Client: A glutamate sits among the aromatic and aliphatic side chains on the helical face of my target, a toxin from Cyanophyceae. I want a nanobody for that surface.

The target is: MSKEHRNVKLTLQAEEEFLEIYLYGKENWGKERAELFIIALYERFRLLCNNPEIGRKRDEFYPGCRSWIFENYVIFYQIKDTELEIIGVIHGSKDINLSR

My starting nanobody is: EVQLVESGGGLVQAGDSLRLSCTASGRTSGIYAMAWFRQAPGKEREFVSVILWRVGSTDYADSVRGRFSISADSAKNTVYLQMNSLKPEDTAVYYCAVLLIPLPTSSVRPSKMDHWGQGTQVTVSS

Predicted starting complex, target first:
Amino acid sequence: MSKEHRNVKLTLQAEEEFLEIYLYGKENWGKERAELFIIALYERFRLLCNNPEIGRKRDEFYPGCRSWIFENYVIFYQIKDTELEIIGVIHGSKDINLSR
Amino acid sequence: EVQLVESGGGLVQAGDSLRLSCTASGRTSGIYAMAWFRQAPGKEREFVSVILWRVGSTDYADSVRGRFSISADSAKNTVYLQMNSLKPEDTAVYYCAVLLIPLPTSSVRPSKMDHWGQGTQVTVSS
Repeated sequence: MSKEHRNVKLTLQAEEEFLEIYLYGKENWGKERAELFIIALYERFRLLCNNPEIGRKRDEFYPGCRSWIFENYVIFYQIKDTELEIIGVIHGSKDINLSR
Repeated sequence: EVQLVESGGGLVQAGDSLRLSCTASGRTSGIYAMAWFRQAPGKEREFVSVILWRVGSTDYADSVRGRFSISADSAKNTVYLQMNSLKPEDTAVYYCAVLLIPLPTSSVRPSKMDHWGQGTQVTVSS
């Protein structure tokens, strides 16, 4: 698995959740810490691109769905030929809804 | 591959405003941030402004803070630099650049950029 084989792509839901995570962090811990957190989250997406089969299979939510725990969030994703598609990034205390 | 095309440069008088545009094309889904830099004759290329593409966080060099404003139109893959209250010291070639690797806005500098535009000349006469 080469670094250039897959790119990160976020669904509309994942994009909205990514923004919400930033805004929450900015409000509660300030811009700098919020930036560091979204950097770490994005780096985790890139690491999953390099070794996408390490995530737990979650076909009960979406055929081909996998998950990976990051901090208090669960990353939901699907492996595709040229991209790793991030389906959702959901706080572990919340109900999971991946209907999008 | 990401390609960058700047536009909007020109000759203006001190106190005037000017708006630069930079449009990205190609594999734009990997863009983390877009930034503006400038280089005056005989000087090193310096940071002007940056915007984090997905979340809209921005930062500015102290010399332009309060006068310049960066914004993005994600539907057009375009970043803008609105330059107000221009001074002769703002005269430079302005470069658009793309960052594909996540960094804090405070850590953005020329050596970290992945792709550069061709540059657009801004000249401010007194």

Consultant: That is target E35, with both chains numbered sequentially rather than by an antibody scheme. All structures here, and all verdicts on binding, are computed rather than measured. The binder's CDR2 lies against target E15, F18, L19, Y22, K31 and E35, its CDR3 against E35, I39, Y42 and E43, and its CDR1 reaches N7. Replacements are always in the binder.

Client: Would the Y32P variant be expected to bind less well than the starting design?

Consultant: Yes, far weaker binding is predicted. In CDR1, Y32 only grazes target I38 and I39, yet with proline no reliable pose emerges. Proline removes the aromatic ring and constrains the backbone, which may distort the loop.

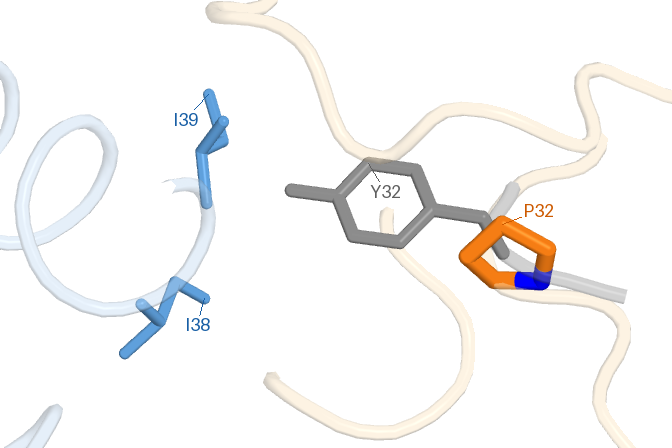
Y32P near target I38 and I39, with the old side chain gray, the new one orange and target residues blue. These views use one predicted model apiece and draw its polar contacts as dashes; the text goes by what most predictions agree on, which may be fewer bonds.

Client: True or false: combining V55G, L100Y, P102L and T105D would outperform the starting design.

Consultant: False, it is predicted to underperform badly. Binder V55 rests on target F18, L19 and Y22, L100 skims target R46, P102 covers target I39, Y42 and E43, and T105 hydrogen-bonds to target E35. The variant cannot be placed reliably. Glycine gives up hydrophobic surface and aspartate could repel E35, but no single replacement can be blamed.

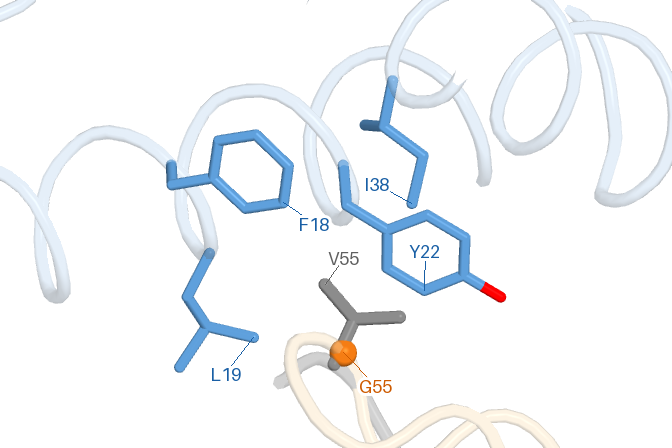
V55G beside target F18, L19, Y22 and I38.

Client: If we introduced Y32F, should we expect the binder to improve?

Consultant: Yes, a large improvement is expected. Where tyrosine made only glancing contact, F32 packs against target I39 and Y42. Binder S57 also gains packing against target E35, and L100 a backbone hydrogen bond to target R46. Without a hydroxyl to accommodate, the ring probably settles more easily on this hydrophobic patch. This becomes the best design so far.

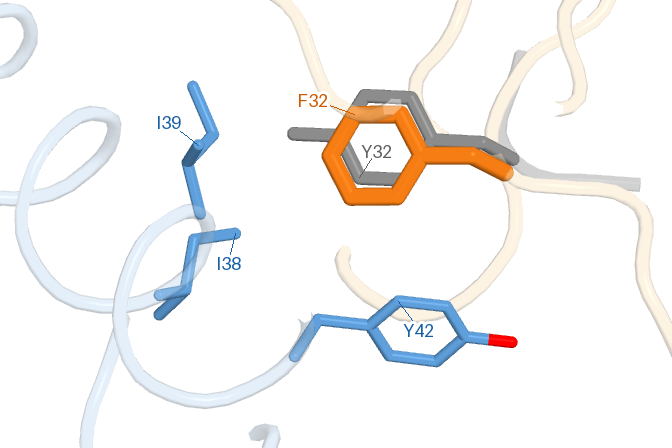
Y32F beside target I38, I39 and Y42.

Client: Would ordering F32I give me a better binder than I have now?

Consultant: No, the prediction is a much worse one. The ring lying on target I39 and Y42 is gone, and no dependable pose remains. Hydrophobicity alone seems insufficient, perhaps because branched isoleucine lacks the ring's reach and flat face.

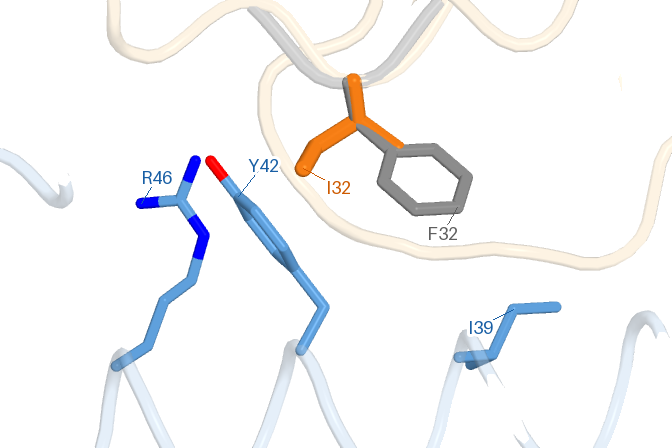
F32I with target I39, Y42 and R46.

Client: Does the S57T variant retain less affinity than the best design so far?

Consultant: Yes, its predicted affinity is far lower. In CDR2, S57 hydrogen-bonds to and nestles against target Y22 and E35. With threonine the nanobody adopts a different pose, where T57 merely brushes target E43 and R46. The hydroxyl survives, so the likely trouble is the added methyl in a tight space.

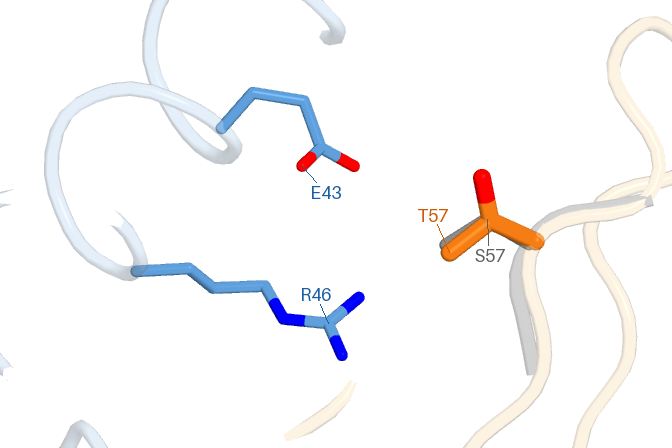
S57T with target E43 and R46.

Client: Would P102Y be expected to weaken binding?

Consultant: Yes, much weaker binding is expected. In the best design so far, P102 of CDR3 sits against target I39 and E43, while the variant has no trustworthy pose. Tyrosine may be too bulky, or the loop may need proline's rigidity.

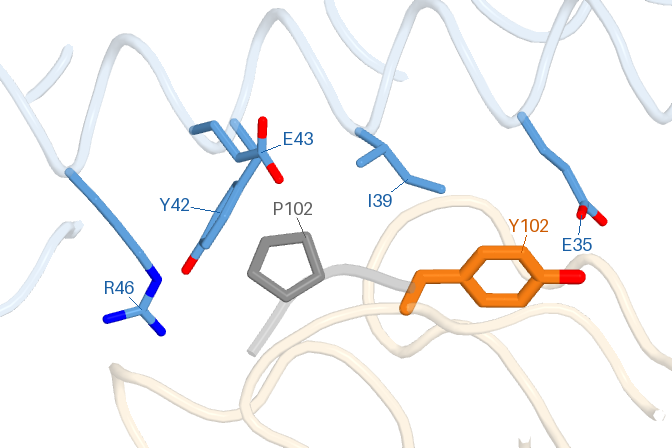
P102Y among target E35, I39, Y42, E43 and R46.

Client: True or false: a variant with L52H, R54L, L100Q and P104Y would beat the best design so far.

Consultant: False, it is predicted to fall far short. Binder L52 leans on target E35, while R54 forms a salt bridge with target E15 and lies against L10, F18 and Y42. Binder L100 bonds through its backbone to target R46, and P104 rests on target I39. With both CDR2 and CDR3 altered, no convincing pose appears, and the causes cannot be separated.

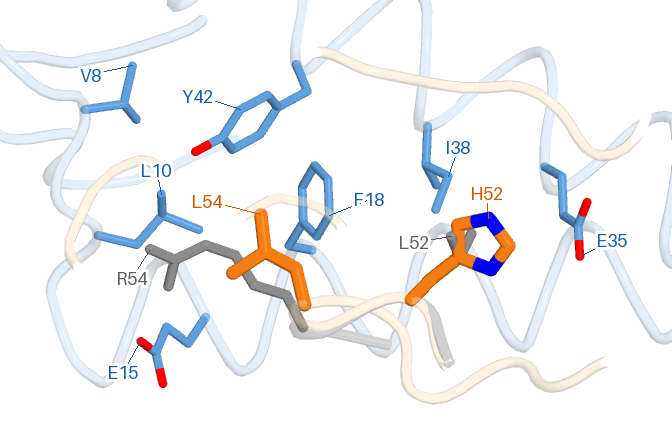
R54L and L52H with target L10, E15, F18, E35 and Y42.

Client: If we introduced S57N, should we expect an improvement?

Consultant: No, expect a steep decline. Asparagine can form hydrogen bonds, but the variant finds no reliable pose. Its longer amide probably cannot fit where serine's hydroxyl meets target Y22 and E35.

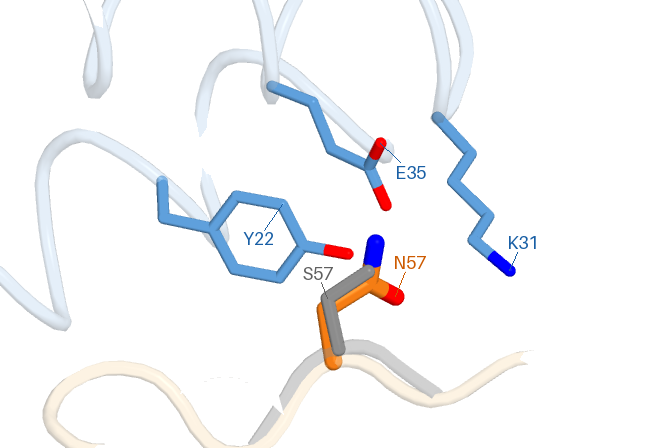
S57N beside target Y22, K31 and E35.

Client: Would ordering R27G, S29L, S57D and D59Y together give me a better binder?

Consultant: No, a far worse one is predicted, with no settled pose. Binder R27 only grazes target N7, S29 skims target N7, V8 and Y42, and D59 brushes target K31. S57D replaces the hydroxyl bonded to target Y22 and E35 with a negative charge. Repulsion from E35 is plausible, though this variant does not isolate it.

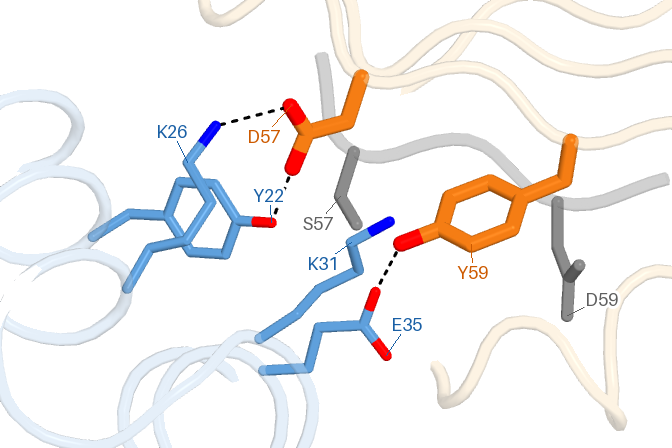
S57D and D59Y with target Y22, K26, K31 and E35.

Client: Does the V55I variant retain less affinity than the best design so far?

Consultant: No, predicted affinity is about the same. Isoleucine covers the same target residues as valine, F18, L19, Y22 and I38, although the backbone hydrogen bond from binder L100 to target R46 is lost. This hydrophobic patch seems to tolerate an extra carbon without rewarding it, and V55 stays.

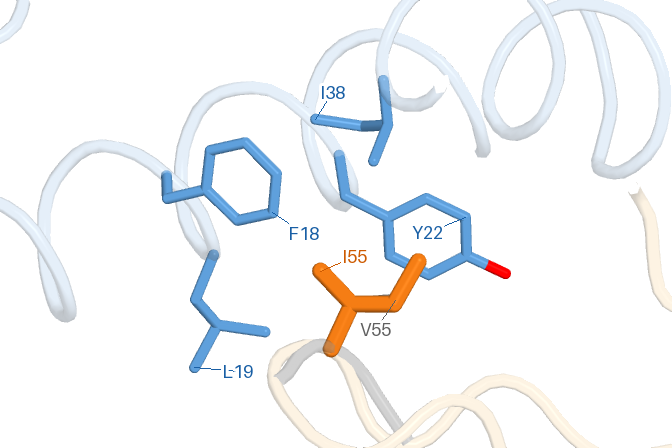
V55I beside target F18, L19, Y22 and I38.

Client: Would the T105L variant be expected to bind less well?

Consultant: Yes, far weaker binding is predicted. In CDR3, T105 packs against target E35 and hydrogen-bonds to it through both side chain and backbone. The variant takes another pose, with L105 on target Y42. Leucine has no hydroxyl to offer the carboxylate, which likely undoes that anchor.

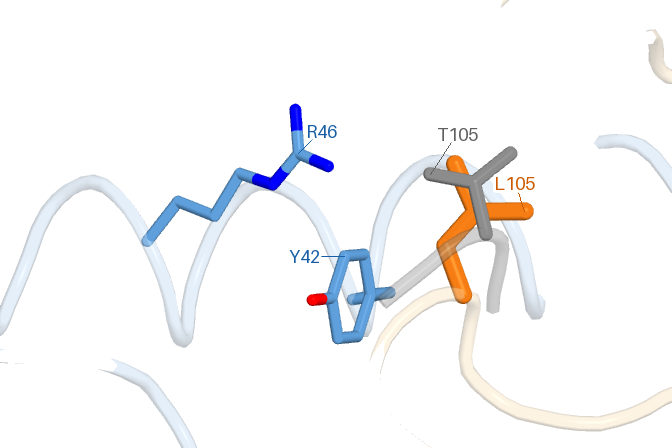
T105L with target Y42 and R46.

Client: True or false: S57F would outperform the best design so far.

Consultant: False, it is predicted to do far worse, and no credible pose is found. Phenylalanine cannot make serine's hydrogen bonds to target Y22 and E35, and probably crowds them. Together with threonine and asparagine, it suggests there is little room beyond serine.

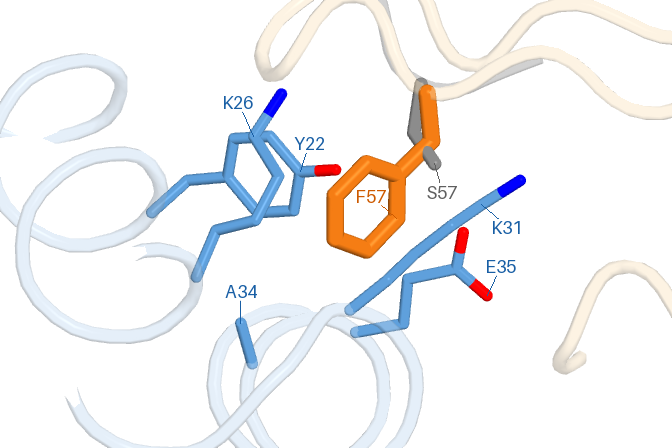
S57F among target Y22, K26, K31, A34 and E35.

Client: If we introduced G30F, L52S, R54D and P104A, should we expect the binder to improve?

Consultant: No, expect a large decline, with no dependable pose. G30F adds bulk where glycine skims target Y42 and R46. L52S and P104A shrink side chains resting on target E35 and I39 respectively, and R54D turns the salt-bridge partner of target E15 into a like charge. Any of these could contribute.

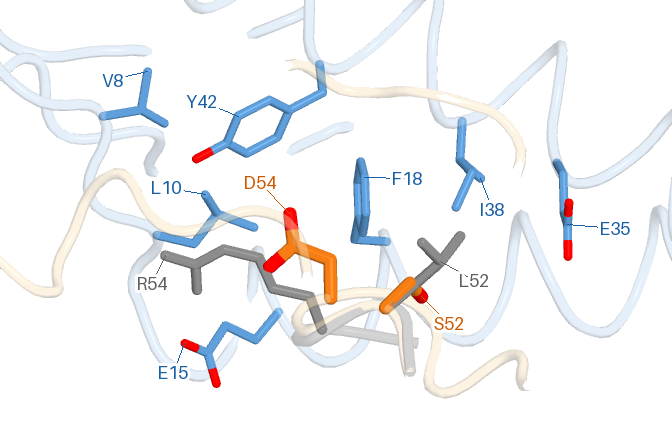
R54D and L52S with target L10, E15, F18, E35 and Y42.

Client: Would ordering P104I give me a better binder?

Consultant: No, a much worse one is predicted. Binder P104 lies against target I39, which might seem to suit isoleucine, yet the variant cannot be placed reliably. Contacts alone do not explain that; proline may hold CDR3 in shape next to T105.

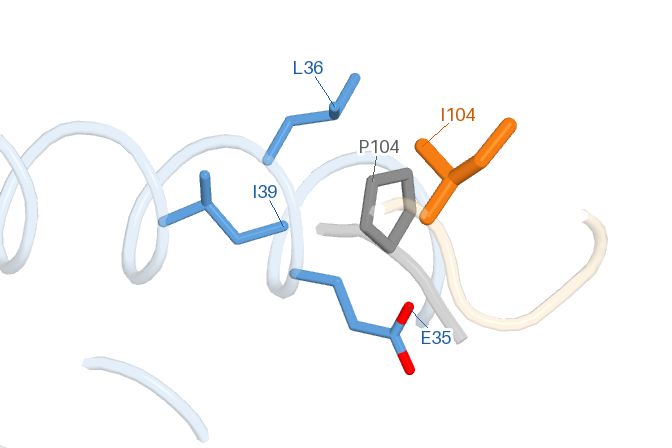
P104I near target E35, L36 and I39.

Client: Does the T58D variant retain less affinity than the best design so far?

Consultant: No, it is predicted to hold more. Either residue at this CDR2 position makes a backbone hydrogen bond to target K31. Elsewhere, binder R54 gains packing against target E15, while L100 loses its backbone bond to target R46. A negative charge near the lysine may help, although no salt bridge appears there. D58 is carried forward with F32.

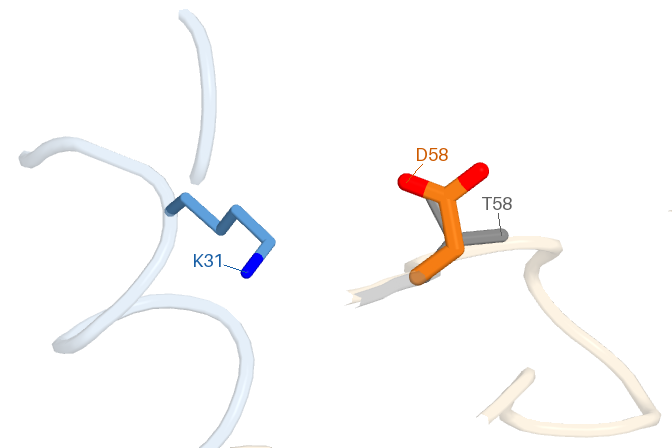
T58D beside target K31.

Client: Would weaker binding be expected from A33L, R54L, I101N and L103I together?

Consultant: No, better binding is predicted. Binder L54 gives up the salt bridge to target E15 but still packs against L10, E15 and F18, and adds Y42, so leucine may suit this largely hydrophobic patch. Binder L33, like alanine, has no steady target contact. N101 grazes target E43 as well as the R46 that isoleucine grazed, and I103 brushes target I39 as leucine did.

Meanwhile, binder S29 gains hydrogen bonds to target N7 and E83. The credit belongs to the group, especially as R54L also featured in an earlier variant that fared badly. All four replacements join the best design so far.

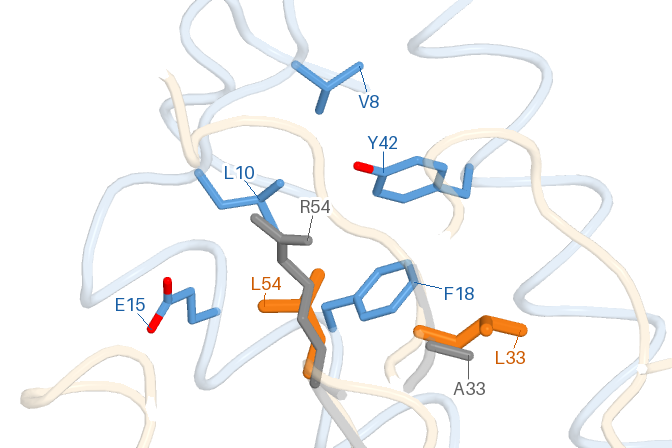
R54L and A33L with target V8, L10, E15, F18 and Y42.

Client: True or false: M34V with L54R, N101I and I103L would outperform that design.

Consultant: False, it is predicted to underperform. Binder R54 recovers the salt bridge with target E15 but lacks leucine's contact with Y42. Binder I101 packs against target R46, L103 still brushes target I39, and position 34 has no steady contact either way. CDR1 loses hydrogen bonds from S29 to target N7 and from R27 to the backbone of target T82. The salt bridge apparently does not compensate, though M34V prevents blaming the reversions alone.

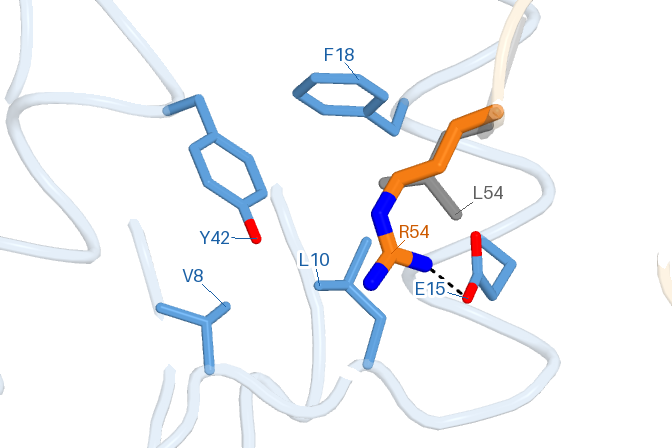
L54R with target V8, L10, E15, F18 and Y42.

Client: If we introduced F32I, D58Y, L100Y and T105Y, should we expect an improvement?

Consultant: No, expect a severe decline, with no reliable pose. F32I removes the ring from target I39 and Y42, already damaging alone, and T105Y puts a bulky ring where threonine bonds to target E35. Binder D58 and L100 bond through their backbones to target K31 and R46 respectively, so their share is harder to infer.

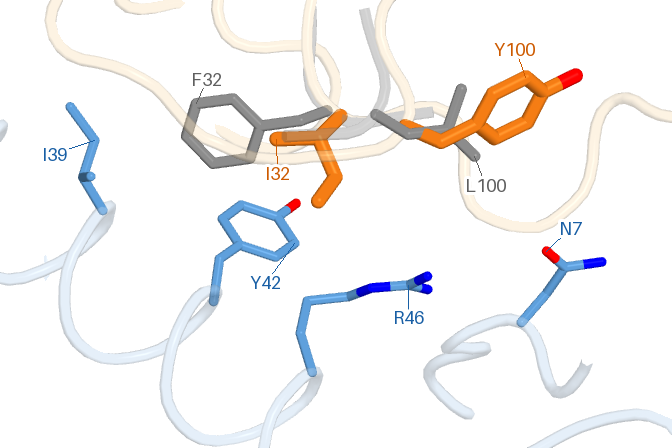
F32I and L100Y with target N7, I39, Y42 and R46.

Client: Would ordering L52F give me a better binder than I have now?

Consultant: No, the prediction is a far worse binder. L52 rests against target E35, and with phenylalanine no convincing pose emerges. The larger ring may crowd the spot where binder S57 and T105 converge on that glutamate.

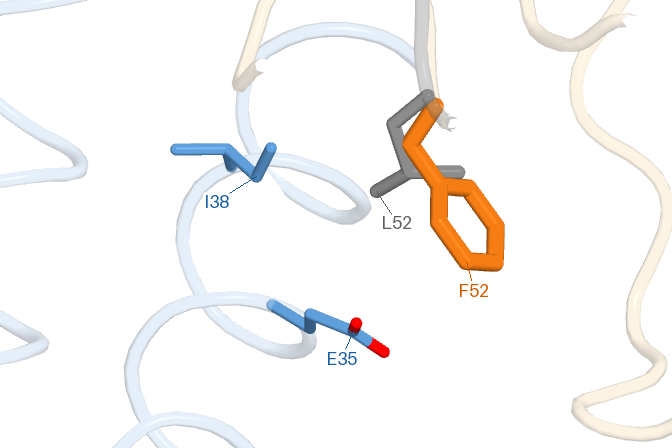
L52F beside target E35 and I38.

Client: Which design comes out best overall?

Consultant: The one carrying Y32F, A33L, R54L, T58D, I101N and L103I. It is predicted to bind far better than the start, and its interface is modelled with confidence.

Its sequence is: EVQLVESGGGLVQAGDSLRLSCTASGRTSGIFLMAWFRQAPGKEREFVSVILWLVGSDDYADSVRGRFSISADSAKNTVYLQMNSLKPEDTAVYYCAVLLNPIPTSSVRPSKMDHWGQGTQVTVSS

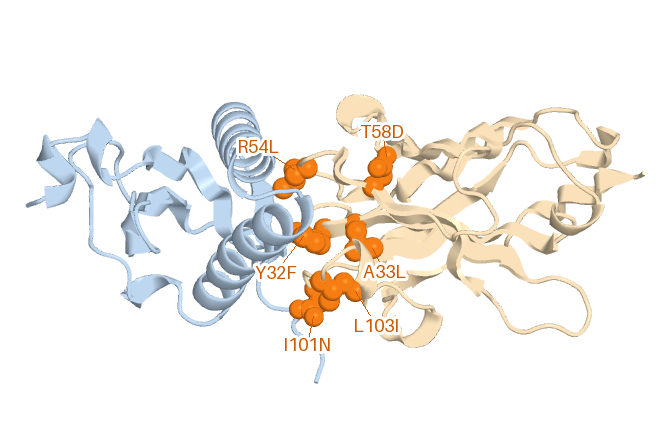
The whole final complex, with the target pale blue, the binder pale orange and side chains that differ from the start as orange spheres.

Client: So what does this target want from a binder?

Consultant: Around target E35, the predictions favor small hydroxyl-bearing side chains: binder S57, which also bonds to target Y22, and binder T105, with L52 packed alongside. On the hydrophobic surface, they favor binder F32 against target I39 and Y42, and valine or isoleucine at 55 against target F18, L19, Y22 and I38. They keep the CDR3 prolines 102 and 104 over target I39, and prefer aspartate at 58 near target K31. Leucine at 54, over target L10 and F18, is favored together with its companion replacements, in a design where CDR1 hydrogen-bonds to target N7, V8, T82 and E83.

They argue against enlarging binder S57 or L52, putting a bulky hydrophobic residue at 105, losing the aromatic ring at 32, or exchanging either proline for something larger. Close fit appears to matter more here than added bulk.